# An antibody Fv at the surface of a metal uptake regulator

The target is a metal uptake regulator from Lactobacillaceae: MSESIATALQTLKQANYRITKQRRHLLALLAAQSEHYIDITTLDDQMRQAFAGVSHNTIYRNLAEFAALGLVEITRRSNGQAVKFRCERPHHHHFICQTCGRVLEIQMPKWDPSYYEQQLPGAKITGHNFELYGQCPKCANRQKS

The starting binder is an antibody Fv: VH: QVQLQESGPGLVKPSETLSLTCTVSGFSVSLELLHWVRQAPGKGLEWLGVILGKYIDFYNTPFTSRLTISVDTSKNQFSLKLSSVTAADTAVYYCARDEDDALEHWGQGTLVTVSS VL: EIVLTQSPDFQSVTPKEKVTITCRASQSVKKFLHWYQQKPDQSPKLLIKHASTLESGIPSRFSGSGSGTDFTLTINSLEAEDAATYYCQQDNKYPVTFGQGTKLEIK

Here is the predicted structure of the unmutated complex.
Amino acid sequence: MSESIATALQTLKQANYRITKQRRHLLALLAAQSEHYIDITTLDDQMRQAFAGVSHNTIYRNLAEFAALGLVEITRRSNGQAVKFRCERPHHHHFICQTCGRVLEIQMPKWDPSYYEQQLPGAKITGHNFELYGQCPKCANRQKS
Amino acid sequence: QVQLQESGPGLVKPSETLSLTCTVSGFSVSLELLHWVRQAPGKGLEWLGVILGKYIDFYNTPFTSRLTISVDTSKNQFSLKLSSVTAADTAVYYCARDEDDALEHWGQGTLVTVSS
Amino acid sequence: EIVLTQSPDFQSVTPKEKVTITCRASQSVKKFLHWYQQKPDQSPKLLIKHASTLESGIPSRFSGSGSGTDFTLTINSLEAEDAATYYCQQDNKYPVTFGQGTKLEIK
């Protein structure tokens, strides 16, 4: 079970949802495709292959519940609705080791998108990436010996 | 006890927008499957669409360009707007709730007549 | 779109007789077929869901059967209050569709 699935399950438990086999499997399907929006009808088909007796409406209720808890984003495209597994941090902040290529998660100080929107009149900022480069602790320590 | 009640004008002029509200009690609209179904006089039932809170909706194919279903959680209501109506849109309009995989709860229906 | 075709469109029946109404789907709806009763000037009322599950409060003279494409609603020993129009409905695939209806009248 990935770290993102475990976090999602904890969010469901804290909101007093029963952790059913269907809910776990749906999260697994979402997490496996977490970098892309998935048509809800495709996800519905995948779930109904795994659980032959589950209804469309049960699957769509679960997706709406997940959206209400911030676990997924649902959007409209091309006359359909699509869903994406929502990382708990929609902005990606990484340290990249230039020696071994390891990617480590970091936290950025609080930032204000309005500061940058003033520089771009009329723009709406929806996200950012923040990356640092250098040597991770392991690679830096190896050079000491 | 669950109750649904349709309300809105009974007469709408051609080319205008038909607007109906379903007021519910006994449950919250925020995470419920809520449908609109209509029935032209002397005809069968025609499904218009469904909404699931503010998150998911599906519309019947002929209505995708004219129909909007929306939810107002503060008033515990959901609504229908059908634009560019003609006499063919004259019908009794029902709101309905899918509680457990079928349409278990229906409003009383409201007749809307489209006429000059 | 899944088309549901009911048979017959209309039937005049005598009380206490057995009545059978069929619903045929243009493609499989598995078990996701439901039956409704609509009396004159009333809202539809759910009778049976998932082909064969009788809704709470519905008399046991009503029963349903079938799966896939062929479904049957049976009224065993018709009562006068059963004079109504009956609809099948599927939600296996959006859009949700209804059959054209079967009107039962008492002789």
């Amino acid at each position: 079970m990935s770290e993102s699935i475990a976090t999602a399950l904890q969010t469901l438990k804290q909101a007093n949802y029963r952790i059913t086999k269907q809910r776990r499997h749906l999260l697994a399907l979402l997490a496996a495709q977490s970098e892309h929006y998935i048509d809800i009808t495709t996800l519905d088909d995948q779930m109904r292959q795994a659980f032959a007796g589950v209804s469309h409406n049960t699957i769509y209720r679960n997706l709406a519940e997940f959206a209400a808890l911030g676990l997924v984003e649902i959007t409209r495209r091309s006359n359909g609705q699509a869903v994406k597994f929502r990382c708990e941090r929609p902005h990606h902040h990484h340290f990249i080791c230039q020696t071994c290529g390891r990617v480590l998660e970091i936290q950025m100080p609080k930032w204000d998108p309005s500061y940058y929107e003033q520089q771009l009149p009329g723009a709406k900022i929806t996200g950012h990436n923040f990356e640092l480069y250098g040597q991770c602790p392991k690679c830096a320590n190896r050079q000491k010996s | 006890q669950v109750q649904l009640q349709e309300s809105g004008p009974g007469l709408v002029k051609p080319s205008e927008t038909l607007s109906l509200t379903c007021t519910v009690s006994g449950f919250s609209v925020s995470l419920e499957l809520l449908h609109w179904v209509r029935q032209a006089p002397g005809k069968g039932l025609e499904w218009l669409g469904v909404i699931l809170g503010k998150y998911i909706d599906f519309y019947n194919t002929p209505f995708t360009s004219r129909l909007t279903i929306s939810v107002d959680t503060s008033k515990n209501q959901f609504s229908l707007k059908l634009s560019s109506v003609t006499a063919a849109d004259t019908a009794v309009y029902y709101c309905a709730r899918d509680e457990d995989d079928a349409l278990e709860h229906w409003g009383q229906g409201t007749l809307v007549t489209v006429s000059s | 779109e899944i088309v549901l075709t009911q048979s017959p469109d209309f039937q005049s029946v005598t009380p206490k007789e057995k009545v059978t109404i069929t619903c045929r789907a243009s493609q499989s709806v598995k078990k996701f077929l439901h039956w409704y009763q609509q009396k004159p000037d009333q809202s539809p009322k759910l009778l049976i869901k998932h082909a064969s599950t009788l809704e709470s409060g519905i008399p046991s003279r009503f029963s349903g059967s079938g799966s896939g494409t062929d479904f049957t609603l049976t009224i065993n020993s018709l009562e006068a209050e059963d004079a109504a129009t009956y609809y099948c409905q599927q939600d296996n695939k959006y859009p949700v569709t209804f059959g054209q209806g079967t009107k039962l009248e008492i002789k």

Numbering runs sequentially along each chain. The site centres on the target's helical stretch from H56 to A68, flanked by I40, R48, loop residues V54 and S55, and strand residues I74, R76 and Q81. All structures and binding changes here are computed, with nothing measured in a lab. Each design is made from the best one so far, called the template.

## The loops around the central helix

Problem: Heavy-chain S30, in CDR-H1, has no steady contact with the target. Can you tell whether S30->R damages the interface?

Solution: No, it is predicted to benefit binding, and this design becomes the template. The arginine only grazes target A68, while heavy-chain I56 gains contact with target I40. The benefit may be indirect, since so light a touch explains little.

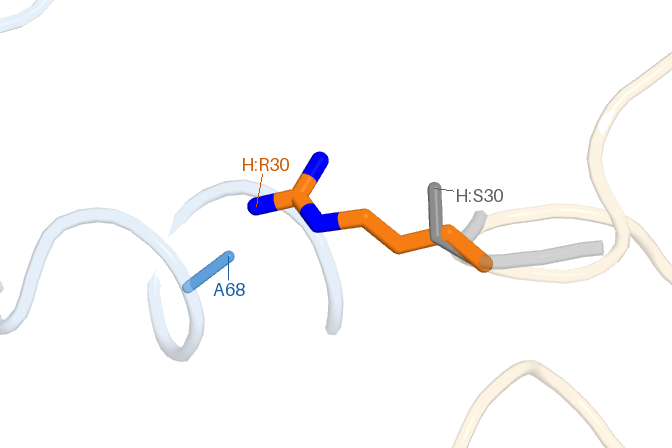
Heavy-chain S30->R beside target A68, with the old side chain gray, the new one orange and target residues blue. The close-ups each come from a single predicted structure, whose polar contacts are dashed; only those that persist from model to model count as bonds in the text.

Problem: Heavy-chain L52 rests against target Y60, R61 and A64, and light-chain F32 against target V54 and S55. Should heavy-chain L52->F with light-chain F32->A be considered a downgrade?

Solution: Yes, a steep predicted downgrade, and the template stays. No reliable bound structure emerges. Phenylalanine may crowd the helix while alanine leaves the target loop uncovered, but the two effects cannot be separated.

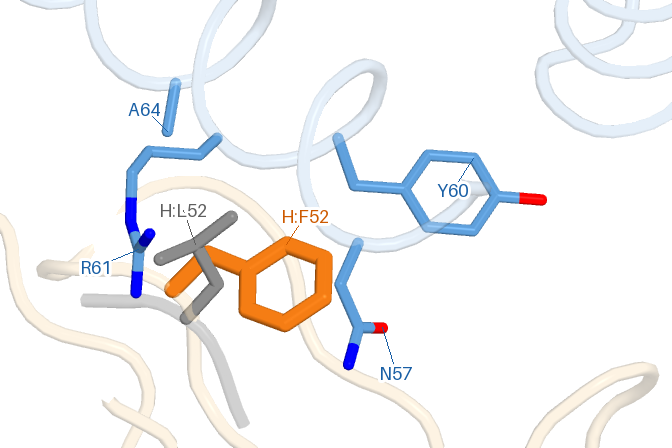
Heavy-chain L52->F with target N57, Y60, R61 and A64.

Problem: Heavy-chain Y55 lies across target A64, A67 and A68. Does Y55->S make a weaker or stronger partner?

Solution: Weaker, the prediction says. Serine touches target I74 instead, heavy-chain E99 gains a backbone hydrogen bond to target R61, and light-chain F32 loses target V54. The alanines offer a flat, nonpolar patch that a ring probably covers better than a small hydroxyl side chain.

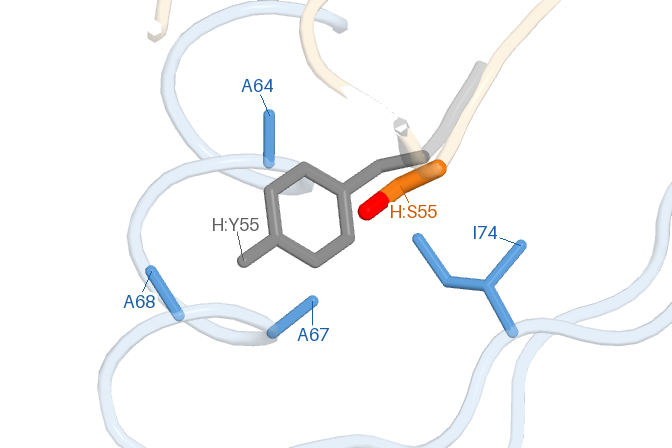
Heavy-chain Y55->S with target A64, A67, A68 and I74.

Problem: Heavy-chain L31 touches target A64 and has a backbone hydrogen bond to target R61. Heavy-chain D57 forms a salt bridge with target R76 and a backbone hydrogen bond to target Q81. Could L31->E with D57->W tighten the hold?

Solution: No, the modelled hold is far looser, with no dependable placement. Putting charge against a nonpolar surface could be costly, as could fitting a bulky indole beside the strands.

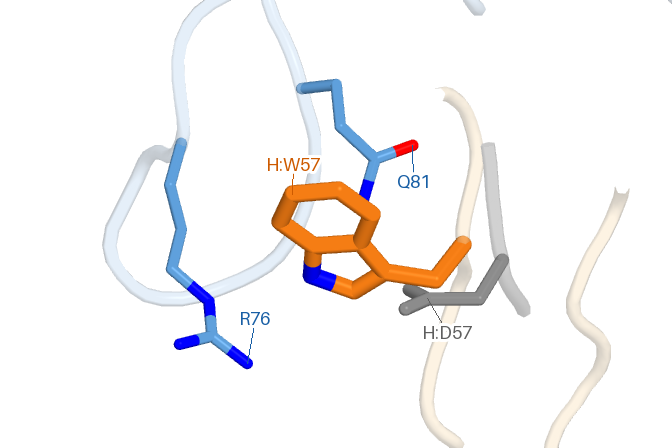
Heavy-chain D57->W with target R76 and Q81.

## The target's loop, helix face and strands

Problem: Light-chain F32 covers target V54 and S55. Would you say F32->H damages the interface?

Solution: Yes, predicted binding suffers greatly, and the arrangement of the complex becomes uncertain. Histidine keeps a ring but is smaller and more polar, which suggests that this loop prefers a broad hydrophobic face.

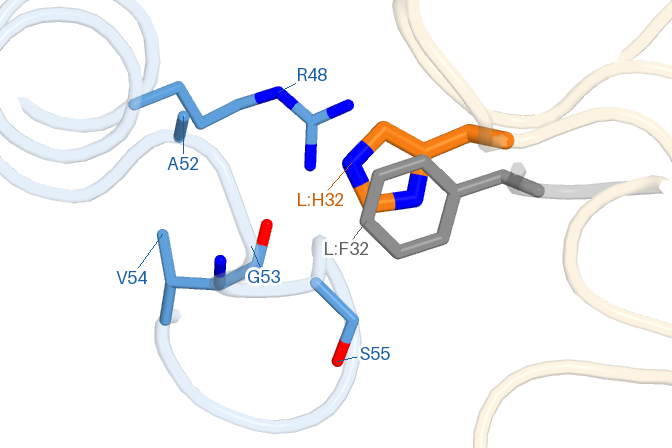
Light-chain F32->H with target R48, A52, G53, V54 and S55.

Problem: Heavy-chain L31 meets target R61 and A64, and heavy-chain D57 meets target R76 and Q81. Should we count L31->V with D57->G as a downgrade?

Solution: Yes, a large computed downgrade, leaving no trustworthy contacts to inspect. Valine may fall short of the helix, and glycine may make CDR-H2 too flexible. Either or both could be responsible.

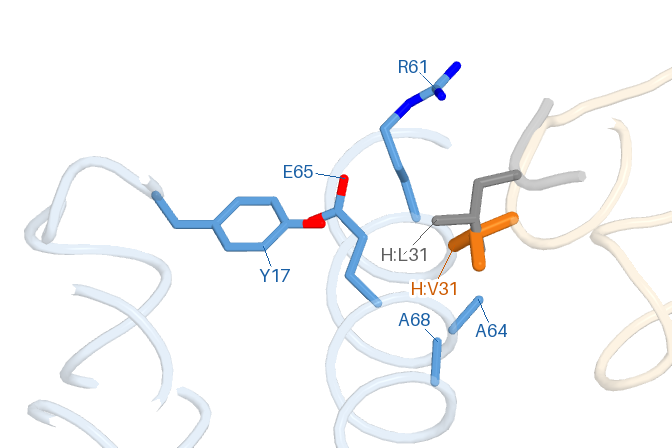
Heavy-chain L31->V with target Y17, R61, A64, E65 and A68.

Problem: Heavy-chain I56 nestles among target I40, Y60 and I74. Is the I56->A design a weaker or stronger partner?

Solution: Much weaker, by prediction, and it finds no convincing position. These target residues form a hydrophobic cluster that a lone methyl group probably cannot fill.

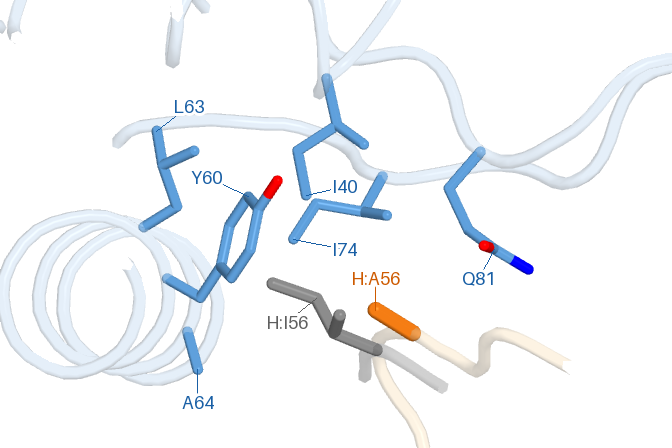
Heavy-chain I56->A with target I40, Y60, L63, A64, I74 and Q81.

Problem: Return to heavy-chain L31, against target A64 and backbone-bonded to target R61. Could L31->E alone give a tighter hold?

Solution: No, the expected hold is far looser, and the binding geometry is unresolved. Glutamate is thus harmful even without heavy-chain D57->W. A carboxylate likely suits neither the target's nonpolar A64 nor its acidic neighbour E65.

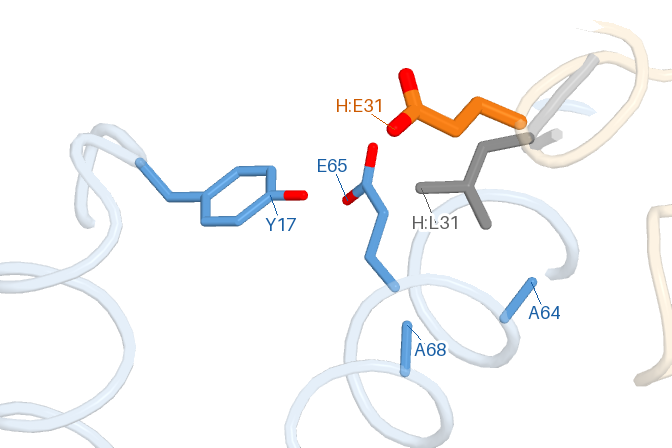
Heavy-chain L31->E, laid onto the earlier design's pose, with target Y17, A64, E65 and A68.

## The surface around target Y60

Problem: Heavy-chain L33 touches target N57 and R61, while heavy-chain I56 touches target I40, Y60 and I74. Does L33->F with I56->Q damage the interface?

Solution: Yes, binding is predicted to suffer. Both positions keep their partners, with phenylalanine also reaching target Y60 and glutamine hydrogen-bonding to that residue's backbone. New hydrogen bonds join heavy-chain Y55 to target Q81 and heavy-chain D101 to target N57. However, heavy-chain D98 loses its backbone bond to target R61, and light-chain Y94 its bond to target N57. The added contacts may not repay the cost of burying an amide or accommodating a larger ring.

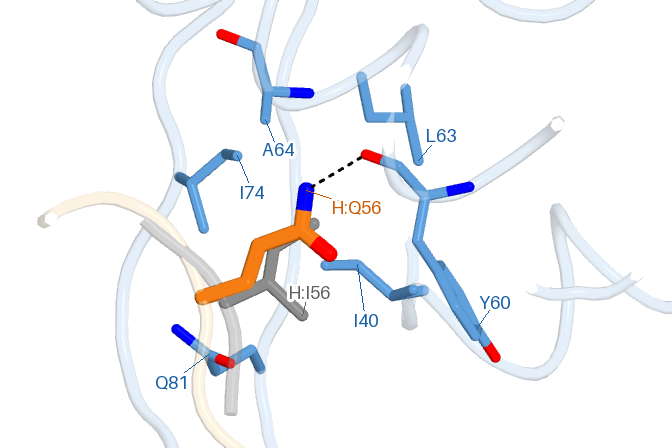
Heavy-chain I56->Q with target I40, Y60, L63, A64, I74 and Q81.

Problem: Heavy-chain Y55 covers the target's alanine patch, and heavy-chain I56 sits among target I40, Y60 and I74. Is Y55->A with I56->L a step down from the template?

Solution: Yes, a long step down in predicted binding, without a credible docked structure. Losing the ring plausibly hurts, as it does with serine. Leucine's different branching may add to the loss, but this pair cannot show that.

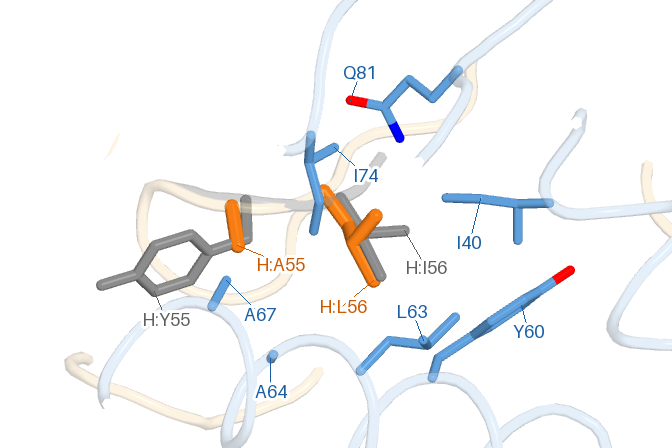
Heavy-chain I56->L and Y55->A with target I40, Y60, A64, A67 and I74.

Problem: Heavy-chain L31 contacts target R61 and A64, and heavy-chain F58 leans on target I40 and Y60. Does L31->F with F58->M make a weaker or stronger partner?

Solution: Weaker, as modelled. Heavy-chain F31 preserves the leucine's contacts, but methionine keeps only target Y60. Heavy-chain Y55 gains a backbone hydrogen bond to target Q81, and light-chain F32 loses target V54. Reduced cover of target I40 is a plausible cause, though neither mutation is tested alone.

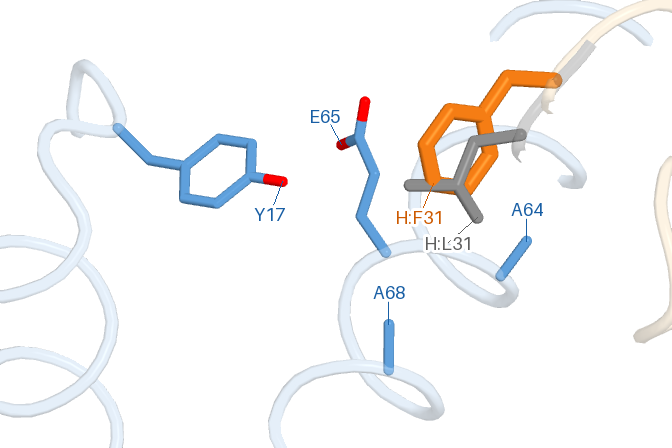
Heavy-chain L31->F with target Y17, A64, E65 and A68.

## From the strands to the start of the helix

Problem: Heavy-chain D57 pairs with target R76 and has a backbone hydrogen bond to target Q81. Light-chain D91 just brushes target H56 and N57. Could heavy-chain D57->A with light-chain D91->N tighten the hold?

Solution: Yes, the predicted hold is far tighter, and both mutations enter the template. Alanine keeps the backbone bond but gives up the salt bridge, asparagine still only brushes the same residues, and light-chain F32 loses target V54. These contacts do not explain the gain. Perhaps neutral side chains shed water more cheaply than carboxylates, but neither mutation can be credited separately.

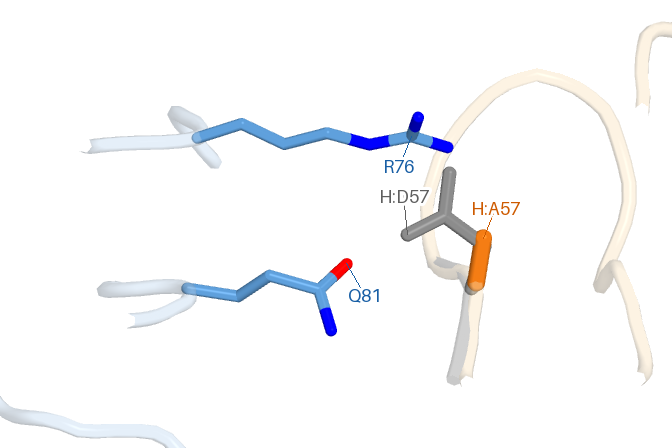
Heavy-chain D57->A with target R76 and Q81.

Problem: Heavy-chain L33 lies against target N57 and R61. Can you tell whether L33->S harms the interface?

Solution: Yes, binding is expected to suffer. Serine hydrogen-bonds to target N57, but the leucine's packing disappears. Heavy-chain L52 also loses target A64, heavy-chain I56 loses target I40, and light-chain Y94 loses its bond to target N57. Leucine's bulk seems to help seat its neighbours.

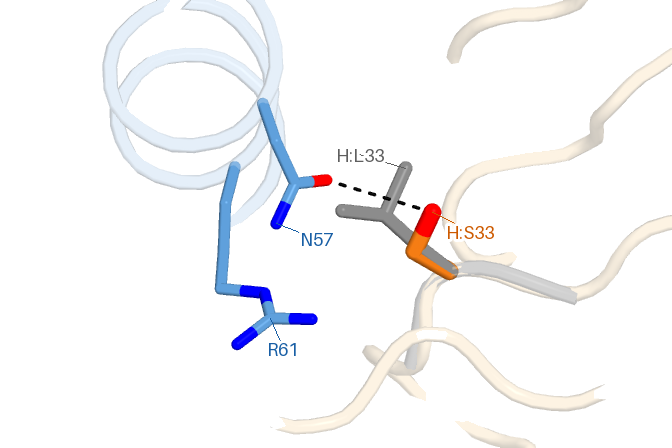
Heavy-chain L33->S with target N57 and R61, the old binder laid onto the new pose.

Problem: Heavy-chain L52 spans target Y60, R61 and A64. Should L52->H be considered a downgrade?

Solution: Yes, a severe one in the prediction. Histidine retains only target Y60. A flat, polar ring probably follows this helix surface less well than leucine, and a poor fit for rings would also agree with the earlier design containing L52->F.

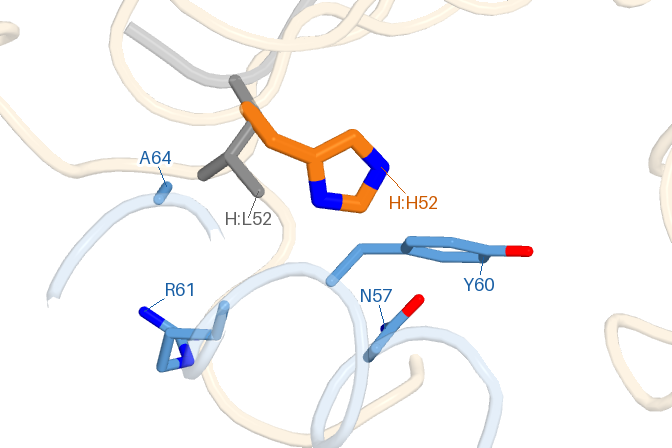
Heavy-chain L52->H with target N57, Y60, R61 and A64.

Problem: Heavy-chain I56 still bridges target I40, Y60 and I74. Is the I56->H design a weaker or stronger partner?

Solution: Far weaker, as computed, with no settled binding mode. Taken with the alanine, glutamine and leucine designs, this suggests that the cluster prefers nonpolar bulk, possibly in isoleucine's particular shape.

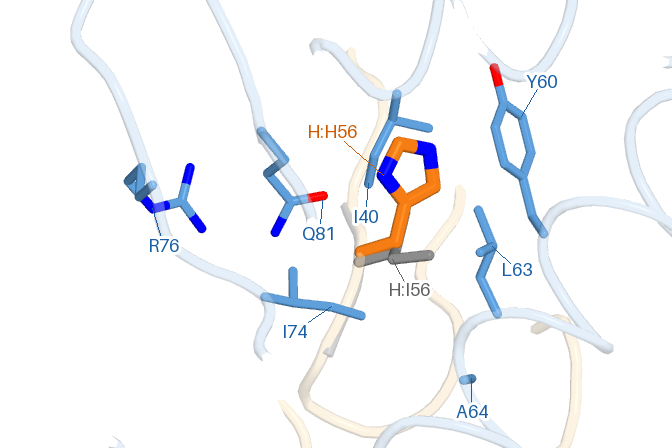
Heavy-chain I56->H with target I40, Y60, L63, A64, I74, R76 and Q81.

Problem: Heavy-chain Y55 covers target A64, A67 and A68, and heavy-chain F58 covers target I40 and Y60. Could Y55->L with F58->Q give a firmer grip?

Solution: No, the predicted grip is much looser, and the binder cannot be placed reliably. Removing both rings likely strips away broad nonpolar contact, though the share of each is unknown.

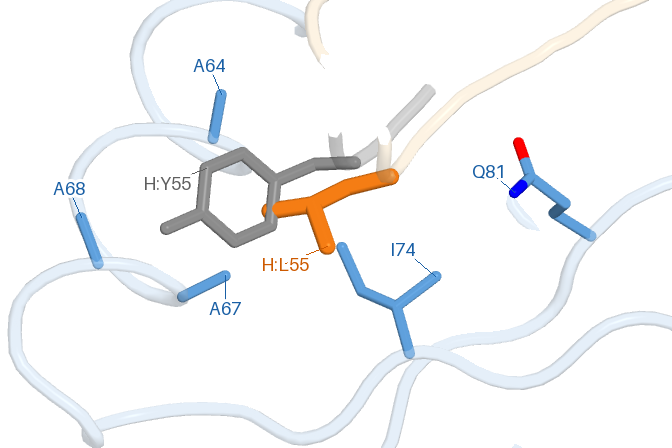
Heavy-chain Y55->L with target A64, A67, A68, I74 and Q81.

Problem: Heavy-chain D98, in CDR-H3, has a hydrogen bond to target N57 and a backbone hydrogen bond to target R61. Would you say D98->L damages the interface?

Solution: No, predicted binding benefits, and the mutation joins the template. Leucine trades those bonds for packing against target N57, while light-chain N91 gains side-chain and backbone hydrogen bonds to target H56. Removing a charge from the interface may let the neighbouring loops settle more closely.

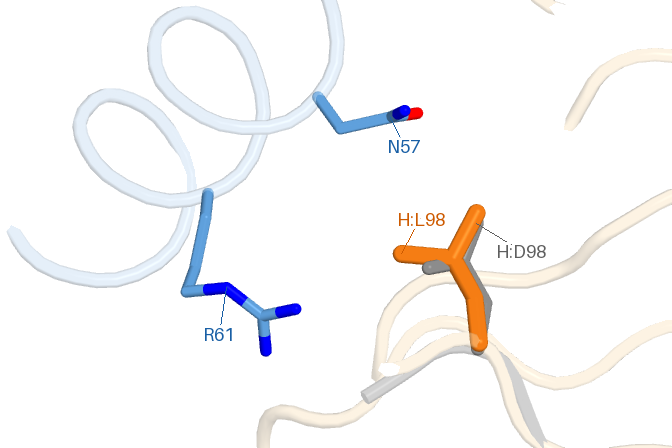
Heavy-chain D98->L with target N57 and R61.

## The whole interface

The best design overall carries heavy-chain S30->R, D57->A and D98->L with light-chain D91->N. Its interface is modelled with confidence, and its predicted binding is far better than that of the starting Fv.

Its sequence is: VH: QVQLQESGPGLVKPSETLSLTCTVSGFSVRLELLHWVRQAPGKGLEWLGVILGKYIAFYNTPFTSRLTISVDTSKNQFSLKLSSVTAADTAVYYCARLEDDALEHWGQGTLVTVSS VL: EIVLTQSPDFQSVTPKEKVTITCRASQSVKKFLHWYQQKPDQSPKLLIKHASTLESGIPSRFSGSGSGTDFTLTINSLEAEDAATYYCQQNNKYPVTFGQGTKLEIK

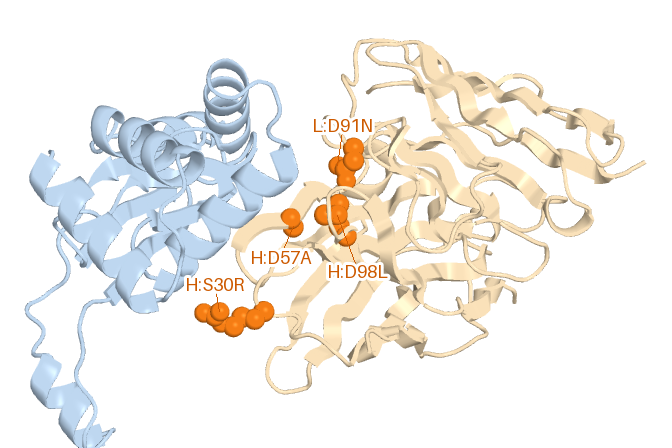
The final complex, with the target pale blue, the binder pale orange and the side chains that differ from the start as orange spheres.

What does this target want? The predictions favor a well-fitted nonpolar cover for its helix. Heavy-chain leucines at 31, 33 and 52 lie along the target from N57 to E65. Heavy-chain Y55 lays a ring over the alanine patch, while heavy-chain I56 and F58 engage the cluster around target I40 and Y60. Light-chain F32 supplies a hydrophobic ring beside target S55.

Around that core, the favored design uses polar contacts: heavy-chain D101 with target S55 and N57, light-chain N91 with target H56, light-chain N92 with target R48 and H56, and light-chain Y94 with target N57. The predictions also favor arginine at the rim at heavy-chain 30, leucine over aspartate at heavy-chain 98, and, as a pair, neutral alanine at heavy-chain 57 and asparagine at light-chain 91.

They argue against shrinking the core side chains, replacing them with histidine, or placing an acid at heavy-chain 31. On this surface, a hydrogen bond gained at the expense of nonpolar packing is expected to be a poor trade.